Student: The target is a DUF1857-domain-containing protein from Ceratocystis, possibly just one domain of it: MPTIHVSHTVPVNPPGVSPVLSREQIWKAMSIKVTSPSLFVPAITKCVVHSSEPGLVRRTVTLKTDHGESEIDEDCRLFEPTKIVFSRPDGSSVINLLSPGSDGQLYMVFIFELLETATEGTAEFETKRAMHQKLAQLAVEKSVQGARDLVIKGNLDSAFS

The starting design is a 63-residue minibinder: SPAAEEEERMRILQTQALMEEGGSFSDPLSKSDARELARLLAKAFPDSPSAREVVEELLKLLE

In silico complex, binder last:
């Protein structure tokens, strides 16, 4: 099966936002999403952490909506303060990358490497890639929004306590 | 195929999860994003009743 590769970048602190998130705050929020993902994604109704050691969380999340339910197994490798790498048993992966730019601003990049059932070089494959590109955009935008919301609500410290 | 059906299921669930993810109530999915995501989902899964329902949910955001 071919692999789709897509990525999307957003500034962590676009002009005019409040509060401005420090590198430590955005990192902490992304770490919370690993162990308590329902705080970001209400459709995740269960998260079982099978093991948690420095730099590695092995988890199973249950995603449930009106259209069904699925369990997702992931090894989440945390390379503080730079990136989190999510690996799935099928060989698919997602990278959440926190990167300073030459302009002195912080950027969040999500990188998706997804196994695809459509044949490479077909219109179906390109349709799937375009869909994944849009989903990548929304995923990183929503994650940064969620991180800012945790800080606004004071939940960043509560989730750690 | 079983793999293609599982992929369809996962994308539909992922799309719904993203519609709910992230922000406070004041930061909804933009109309532009909802329109484009609806178009792409419909094109990717033209024969899926579940995808059609999610597309309809997305299009209601444009009203």
């Amino acid at each position: 099966m071919p692999t789709i590769h897509v990525s999307h970048t957003v500034p962590v602190n676009p002009p005019g936002v409040s509060p401005v998130l420090s590198r430590e705050q955005i990192w902490k929020a992304m770490s919370i999403k690993v162990t308590s993902p329902s705080l970001f994604v209400p459709a995740i109704t269960k998260c079982v952490v099978h093991s948690s050691e420095p730099g590695l969380v092995r988890r199973t999340v249950t995603l449930k909506t009106d259209h069904g339910e699925s369990e997702i197994d992931e090894d989440c490798r945390l390379f503080e303060p730079t990136k989190i790498v999510f690996s799935r048993p099928d060989g698919s992966s997602v990278i959440n990358l926190l990167s300073p730019g030459s302009d002195g601003q912080l950027y969040m990049v999500f990188i998706f490497e997804l196994l695809e059932t459509a044949t490479e070089g077909t219109a179906e494959f390109e349709t799937k890639r375009a869909m994944h590109q849009k989903l990548a955009q929304l995923a990183v935008e929503k994650s940064v929004q969620g991180a800012r919301d945790l800080v606004i609500k004071g939940n960043l410290d509560s989730a750690f306590s | 195929s079983p793999a293609a059906e599982e992929e369809e299921r996962m994308r539909i669930l992922q799309t719904q999860a993203l519609m709910e993810e992230g922000g406070s109530f004041s930061d909804p999915l933009s109309k532009s994003d909802a329109r484009e995501l609806a178009r792409l989902l419909a094109k990717a899964f033209p024969d899926s009743p579940s995808a059609r329902e999610v597309v309809e949910e997305l299009l209601k955001l444009l009203e």

Where does it sit?

Tutor: Its first two helices lie against a target helix carrying K128, M131, K134, L135 and L138. The first helix also reaches the target's strands, and the third meets a target loop at H67. No binder here has been made or tested; structures and binding effects alike are predictions.

Student: The first trial is E53Y, where the third helix touches target H67. What happens?

Tutor: Expected binding is about the same, so the start remains the running best. Tyrosine still meets H67, but binder I12 and V54 lose it, so the ring seems to add little overall.

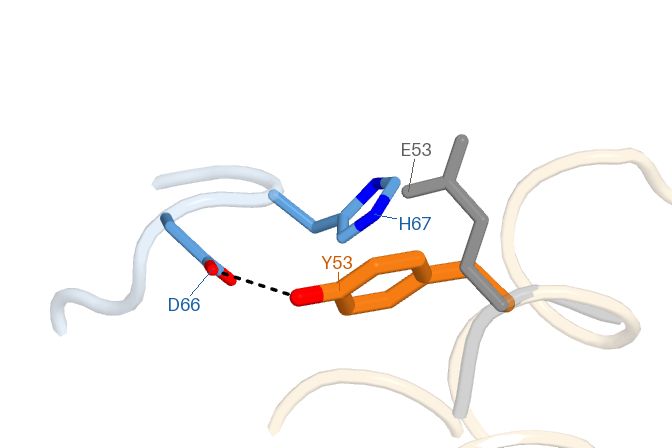
E53Y near target D66 and H67, with the old side chain gray, the new one orange and target residues blue. Dashes in these pictures mark polar contacts in a single prediction; a bond that most other predictions lack is treated as absent in the text.

Student: And L40I? This second-helix leucine rests on target A130, M131 and K134.

Tutor: It is expected to be a much weaker binder, with no reliable placement on the target. Isoleucine branches nearer the backbone, which may spoil a close fit.

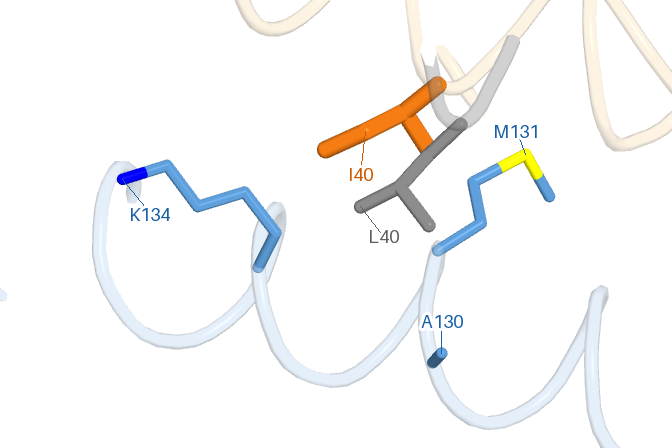
L40I beside target A130, M131 and K134.

Student: What about E57N, at a third-helix position that only grazes target H67?

Tutor: A weaker binder is expected. Asparagine makes no lasting contact, and binder E7 and E21 lose hydrogen bonds elsewhere. The local contacts don't explain why.

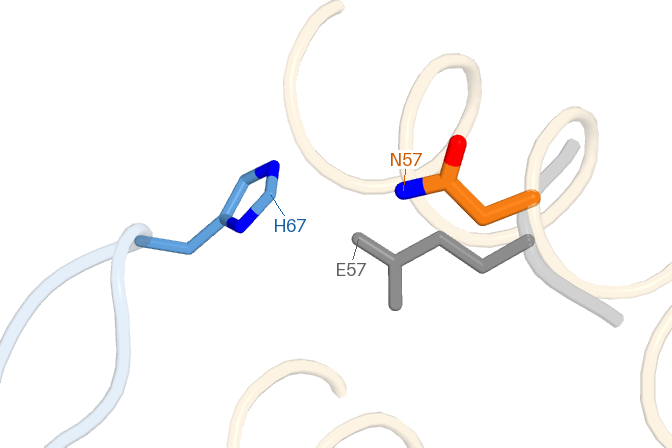
E57N near target H67.

Student: Next come L18D and G22K. First-helix L18 sits against target L135, L138 and A139, while loop residue G22 hydrogen-bonds to target F40, backbone to backbone.

Tutor: The pair is expected to be a much weaker binder, and its position is uncertain. Burying a charge among hydrophobic residues could be responsible, as could losing glycine's backbone freedom.

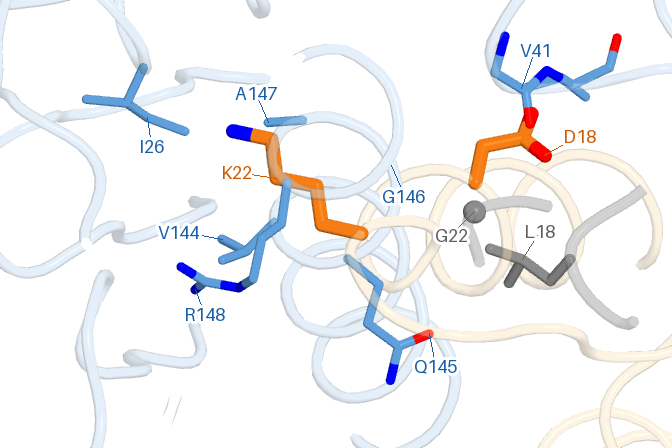
L18D and G22K overlaid on the earlier pose, near target F40, V41 and Q145.

Student: How about R11H with S50M? First-helix R11 lies on target M131 and H132, and third-helix S50 on H67.

Tutor: Expect a much weaker binder. Both keep those partners, and the histidine adds a hydrogen bond to H132, but binder E21 loses its salt bridge to target K33. Neither edit can be singled out.

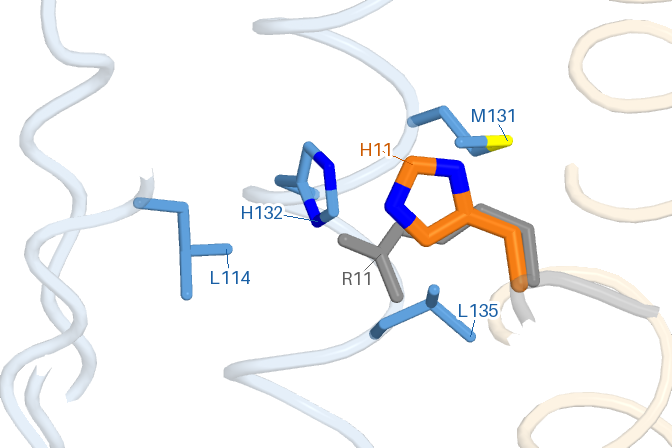
R11H among target M131, H132 and L135.

Student: What does L40Y do to the leucine's spot on target A130, M131 and K134?

Tutor: This too is expected to be a much weaker binder, lacking a dependable pose. With isoleucine also disfavored, the spot probably suits leucine's particular shape.

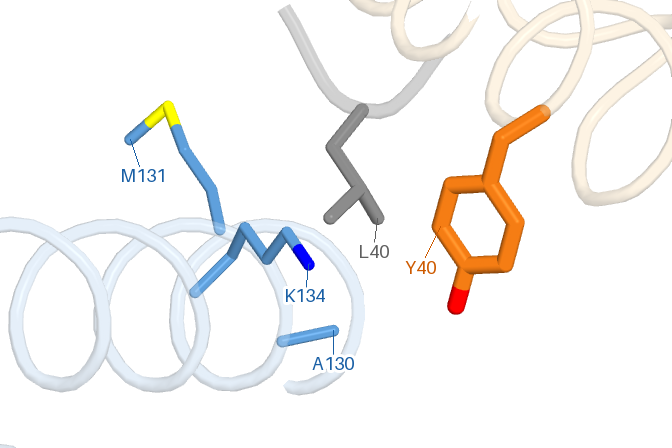
L40Y overlaid on the earlier pose, by target A130, M131 and K134.

Student: And L29Y, in the binder loop touching target L138?

Tutor: The expectation is a much weaker binder. The pose shifts, putting tyrosine on target K128, M131 and H132, while binder L18 loses target A139. The ring may not fit the original arrangement.

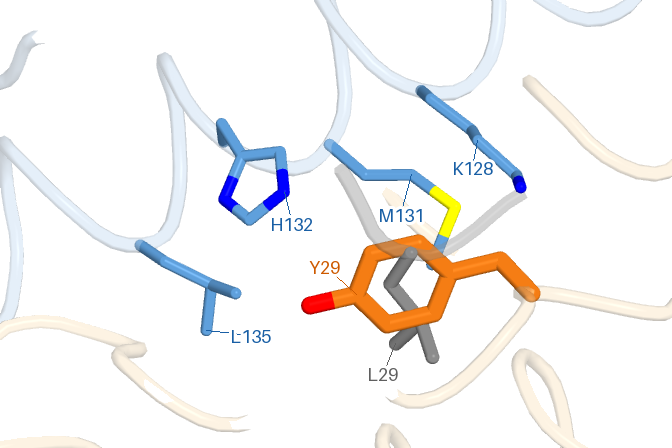
L29Y near target K128, M131 and H132, with the old binder overlaid on the new pose.

Student: What about L18I, at the leucine facing target L135, L138 and A139?

Tutor: It is expected to be a stronger binder and becomes the running best. Isoleucine keeps those contacts and reaches target K142, while binder Q14 gains L135. Its branched shape probably fits this hydrophobic patch better.

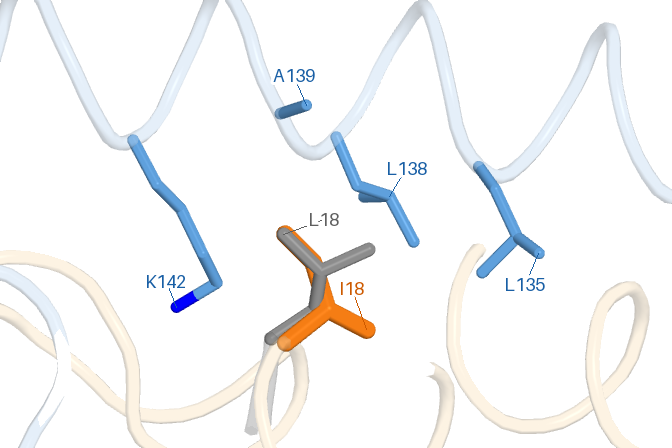
L18I against target L135, L138, A139 and K142.

Student: Building on that, A17L and A44W? First-helix A17 brushes target V41, A43 and L63; second-helix A44 rests on K128 and M131.

Tutor: Together they are expected to make a much weaker binder, with no trustworthy pose. Either larger side chain might crowd the interface.

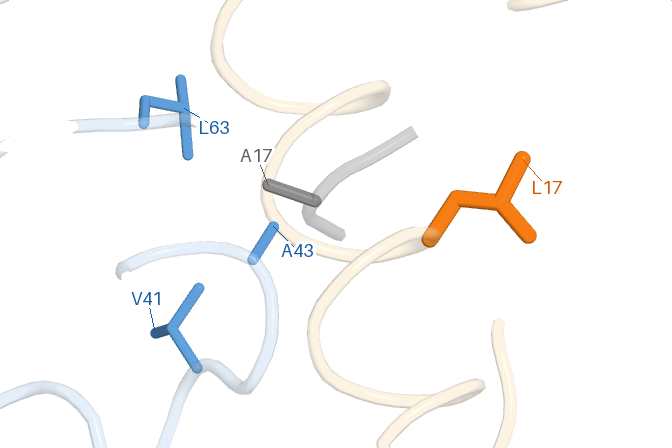
A17L overlaid on the earlier pose, near target V41, A43 and L63.

Student: Then G22W with E36Y? The glycine bonds to target F40's backbone, and second-helix E36 leans on K134.

Tutor: The expected result is a much weaker binder that finds no clear placement. Tryptophan may distort the loop, though the tyrosine could also contribute.

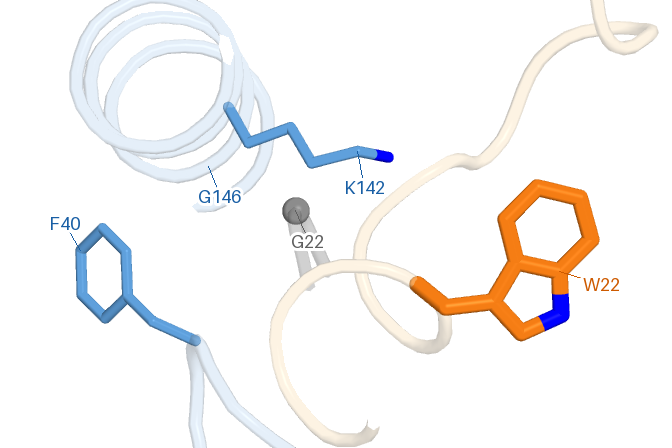
G22W overlaid on the earlier pose, near target F40, K142 and G146.

Student: What about swapping charges with R9E and E36R? First-helix R9 hydrogen-bonds to target E69's backbone, and E36 touches K134.

Tutor: That is expected to be a much weaker binder, again without a settled pose. Each edit could bring like charges together, near E69 or K134.

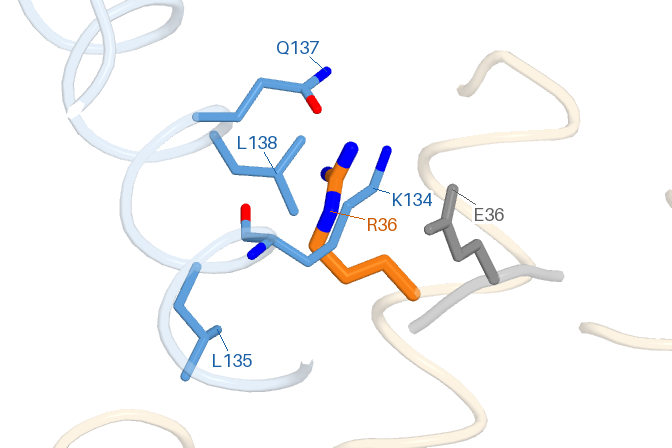
E36R overlaid on the earlier pose, near target K134, Q137 and L138.

Student: And E7K with Q16H, both in the first helix? E7 hydrogen-bonds to target T117 and pairs with K128, close to the acidic E116. Q16 bonds to target T65 and touches H67.

Tutor: A much weaker binder is expected. Histidine keeps glutamine's contacts, but lysine trades the T117 and K128 bonds for a salt bridge to target D90. That exchange may be costly, though it isn't isolated.

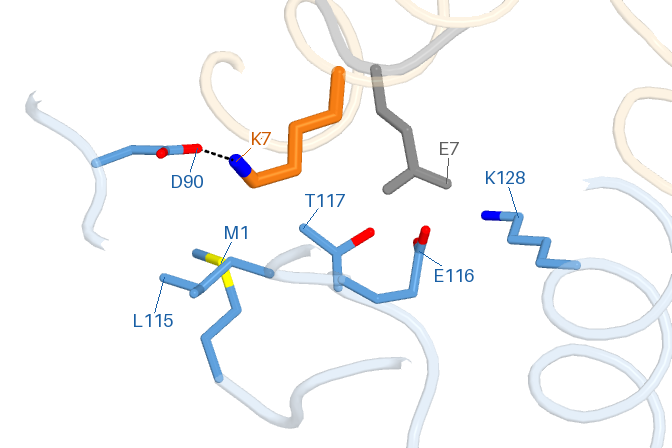
E7K among target D90, L115, T117 and K128.

Student: Next, I18A and E21K? I18 covers the target's L135 patch. Loop residue E21 pairs with target K33, touches V41 and hydrogen-bonds to K142 and S143.

Tutor: This is expected to be a much weaker binder. Alanine hardly reaches the patch, and lysine holds no lasting contact. Lost packing and a positive charge near target lysines are both plausible causes.

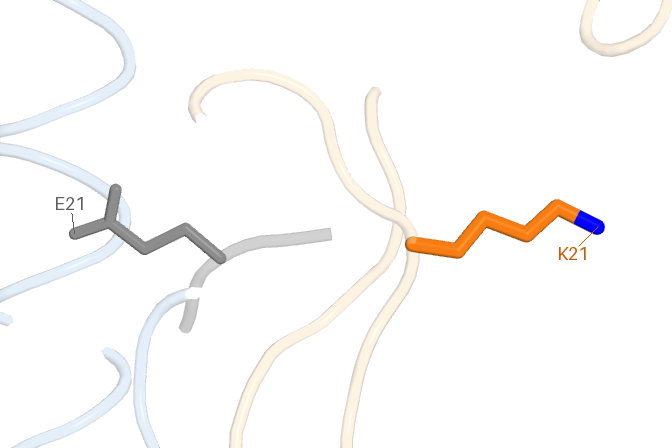
E21K with the old binder overlaid on the new pose and no target residue close enough to draw.

Student: What of D33E with E53W? Second-helix D33 pairs with target K134 and touches L138, near E141. E53 now hydrogen-bonds to target H67.

Tutor: They are expected to give a much weaker binder. The pose shifts: the glutamate pairs with target K142 instead, and tryptophan lies on K64, T65 and D66. Either longer side chain may upset the alignment.

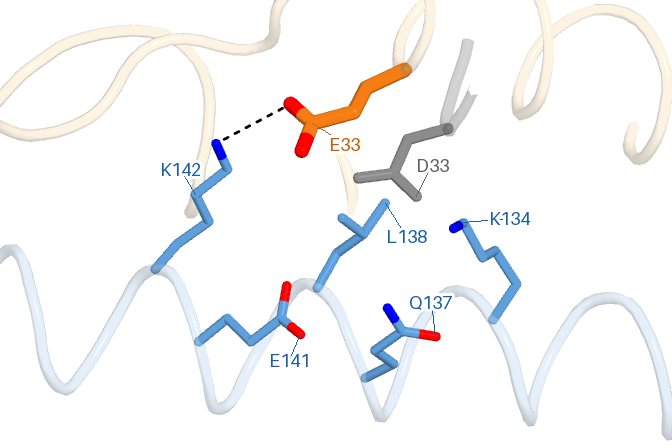
D33E among target K134, L138, E141 and K142.

Student: And A44L alone, at the alanine against target K128 and M131?

Tutor: Expect a much weaker binder, with no convincing pose. This lone edit suggests there is little room here, consistent with the earlier tryptophan variant.

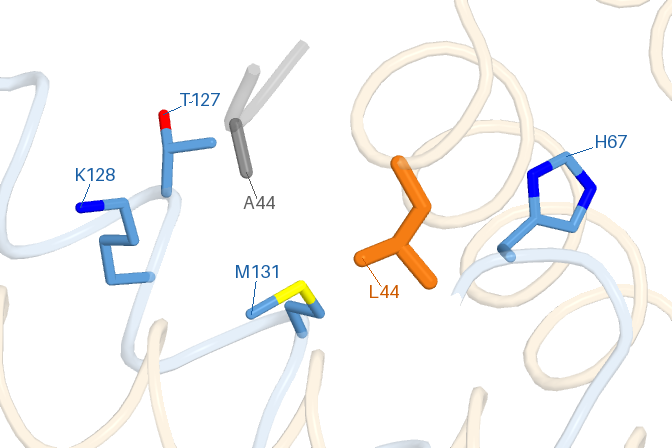
A44L overlaid on the earlier pose, near target T127, K128 and M131.

Student: How about R11E with E53D? R11 lies on target M131 and H132, near the positive R88, and E53 bonds to H67.

Tutor: This pair is expected to be a stronger binder, and both edits join the running best. E11 keeps the packing, pairs with target K128 and hydrogen-bonds to H132, despite nearby E116. D53 keeps the H67 bond. Better charge matching is a plausible reason, but neither edit appears alone.

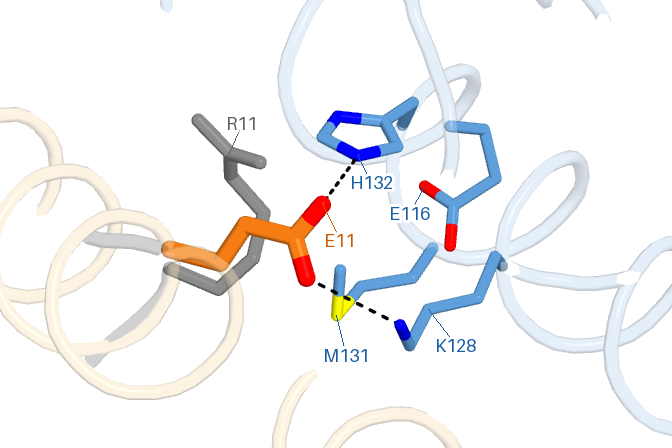
R11E among target E116, K128, M131 and H132.

Student: And E7Q with S50A? E7 bonds to target T117 and K128 beside E116, while S50 touches H67.

Tutor: A stronger binder is expected, so both carry forward. Glutamine hydrogen-bonds to target T117, K128 and the L115 backbone, and alanine still touches H67. Removing a negative charge beside E116 may help, as may alanine's preference for helices.

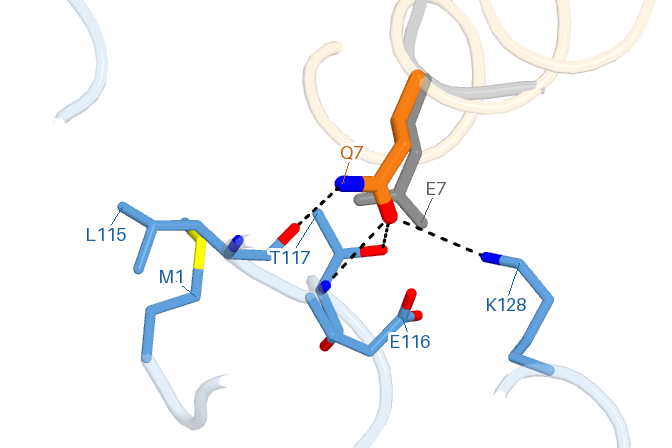
E7Q among target L115, E116, T117 and K128.

Student: Which design comes out best overall?

Tutor: The one carrying E7Q, R11E, L18I, S50A and E53D. It is expected to be a much stronger binder than the start, with a confidently predicted interface: SPAAEEQERMEILQTQAIMEEGGSFSDPLSKSDARELARLLAKAFPDSPAARDVVEELLKLLE

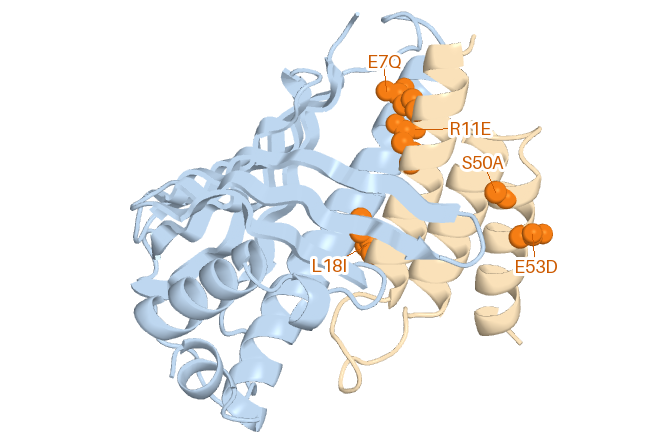
The final complex, with the target pale blue, the binder pale orange and the changed side chains as orange spheres.

Student: So what does this target want?

Tutor: The predictions favor well-fitted hydrophobic side chains along its helix: isoleucine at binder position 18 against L135, L138 and A139, leucine at 29 on L138, and leucine at 40 on M131. Position 44 appears to need something small.

Around that core, they favor acids at binder positions 11, 21 and 33, facing target K128, K33 and K134, and a neutral hydrogen-bonding side chain at 7. They also favor keeping binder R9, G22 and E36, with compact residues at 50 and 53 beside target H67. These preferences are less certain, because they rest on paired edits.

The predictions argue against reshaping binder position 40, enlarging 29 or 44, making 18 small or charged, and placing positive charges opposite the target's lysines.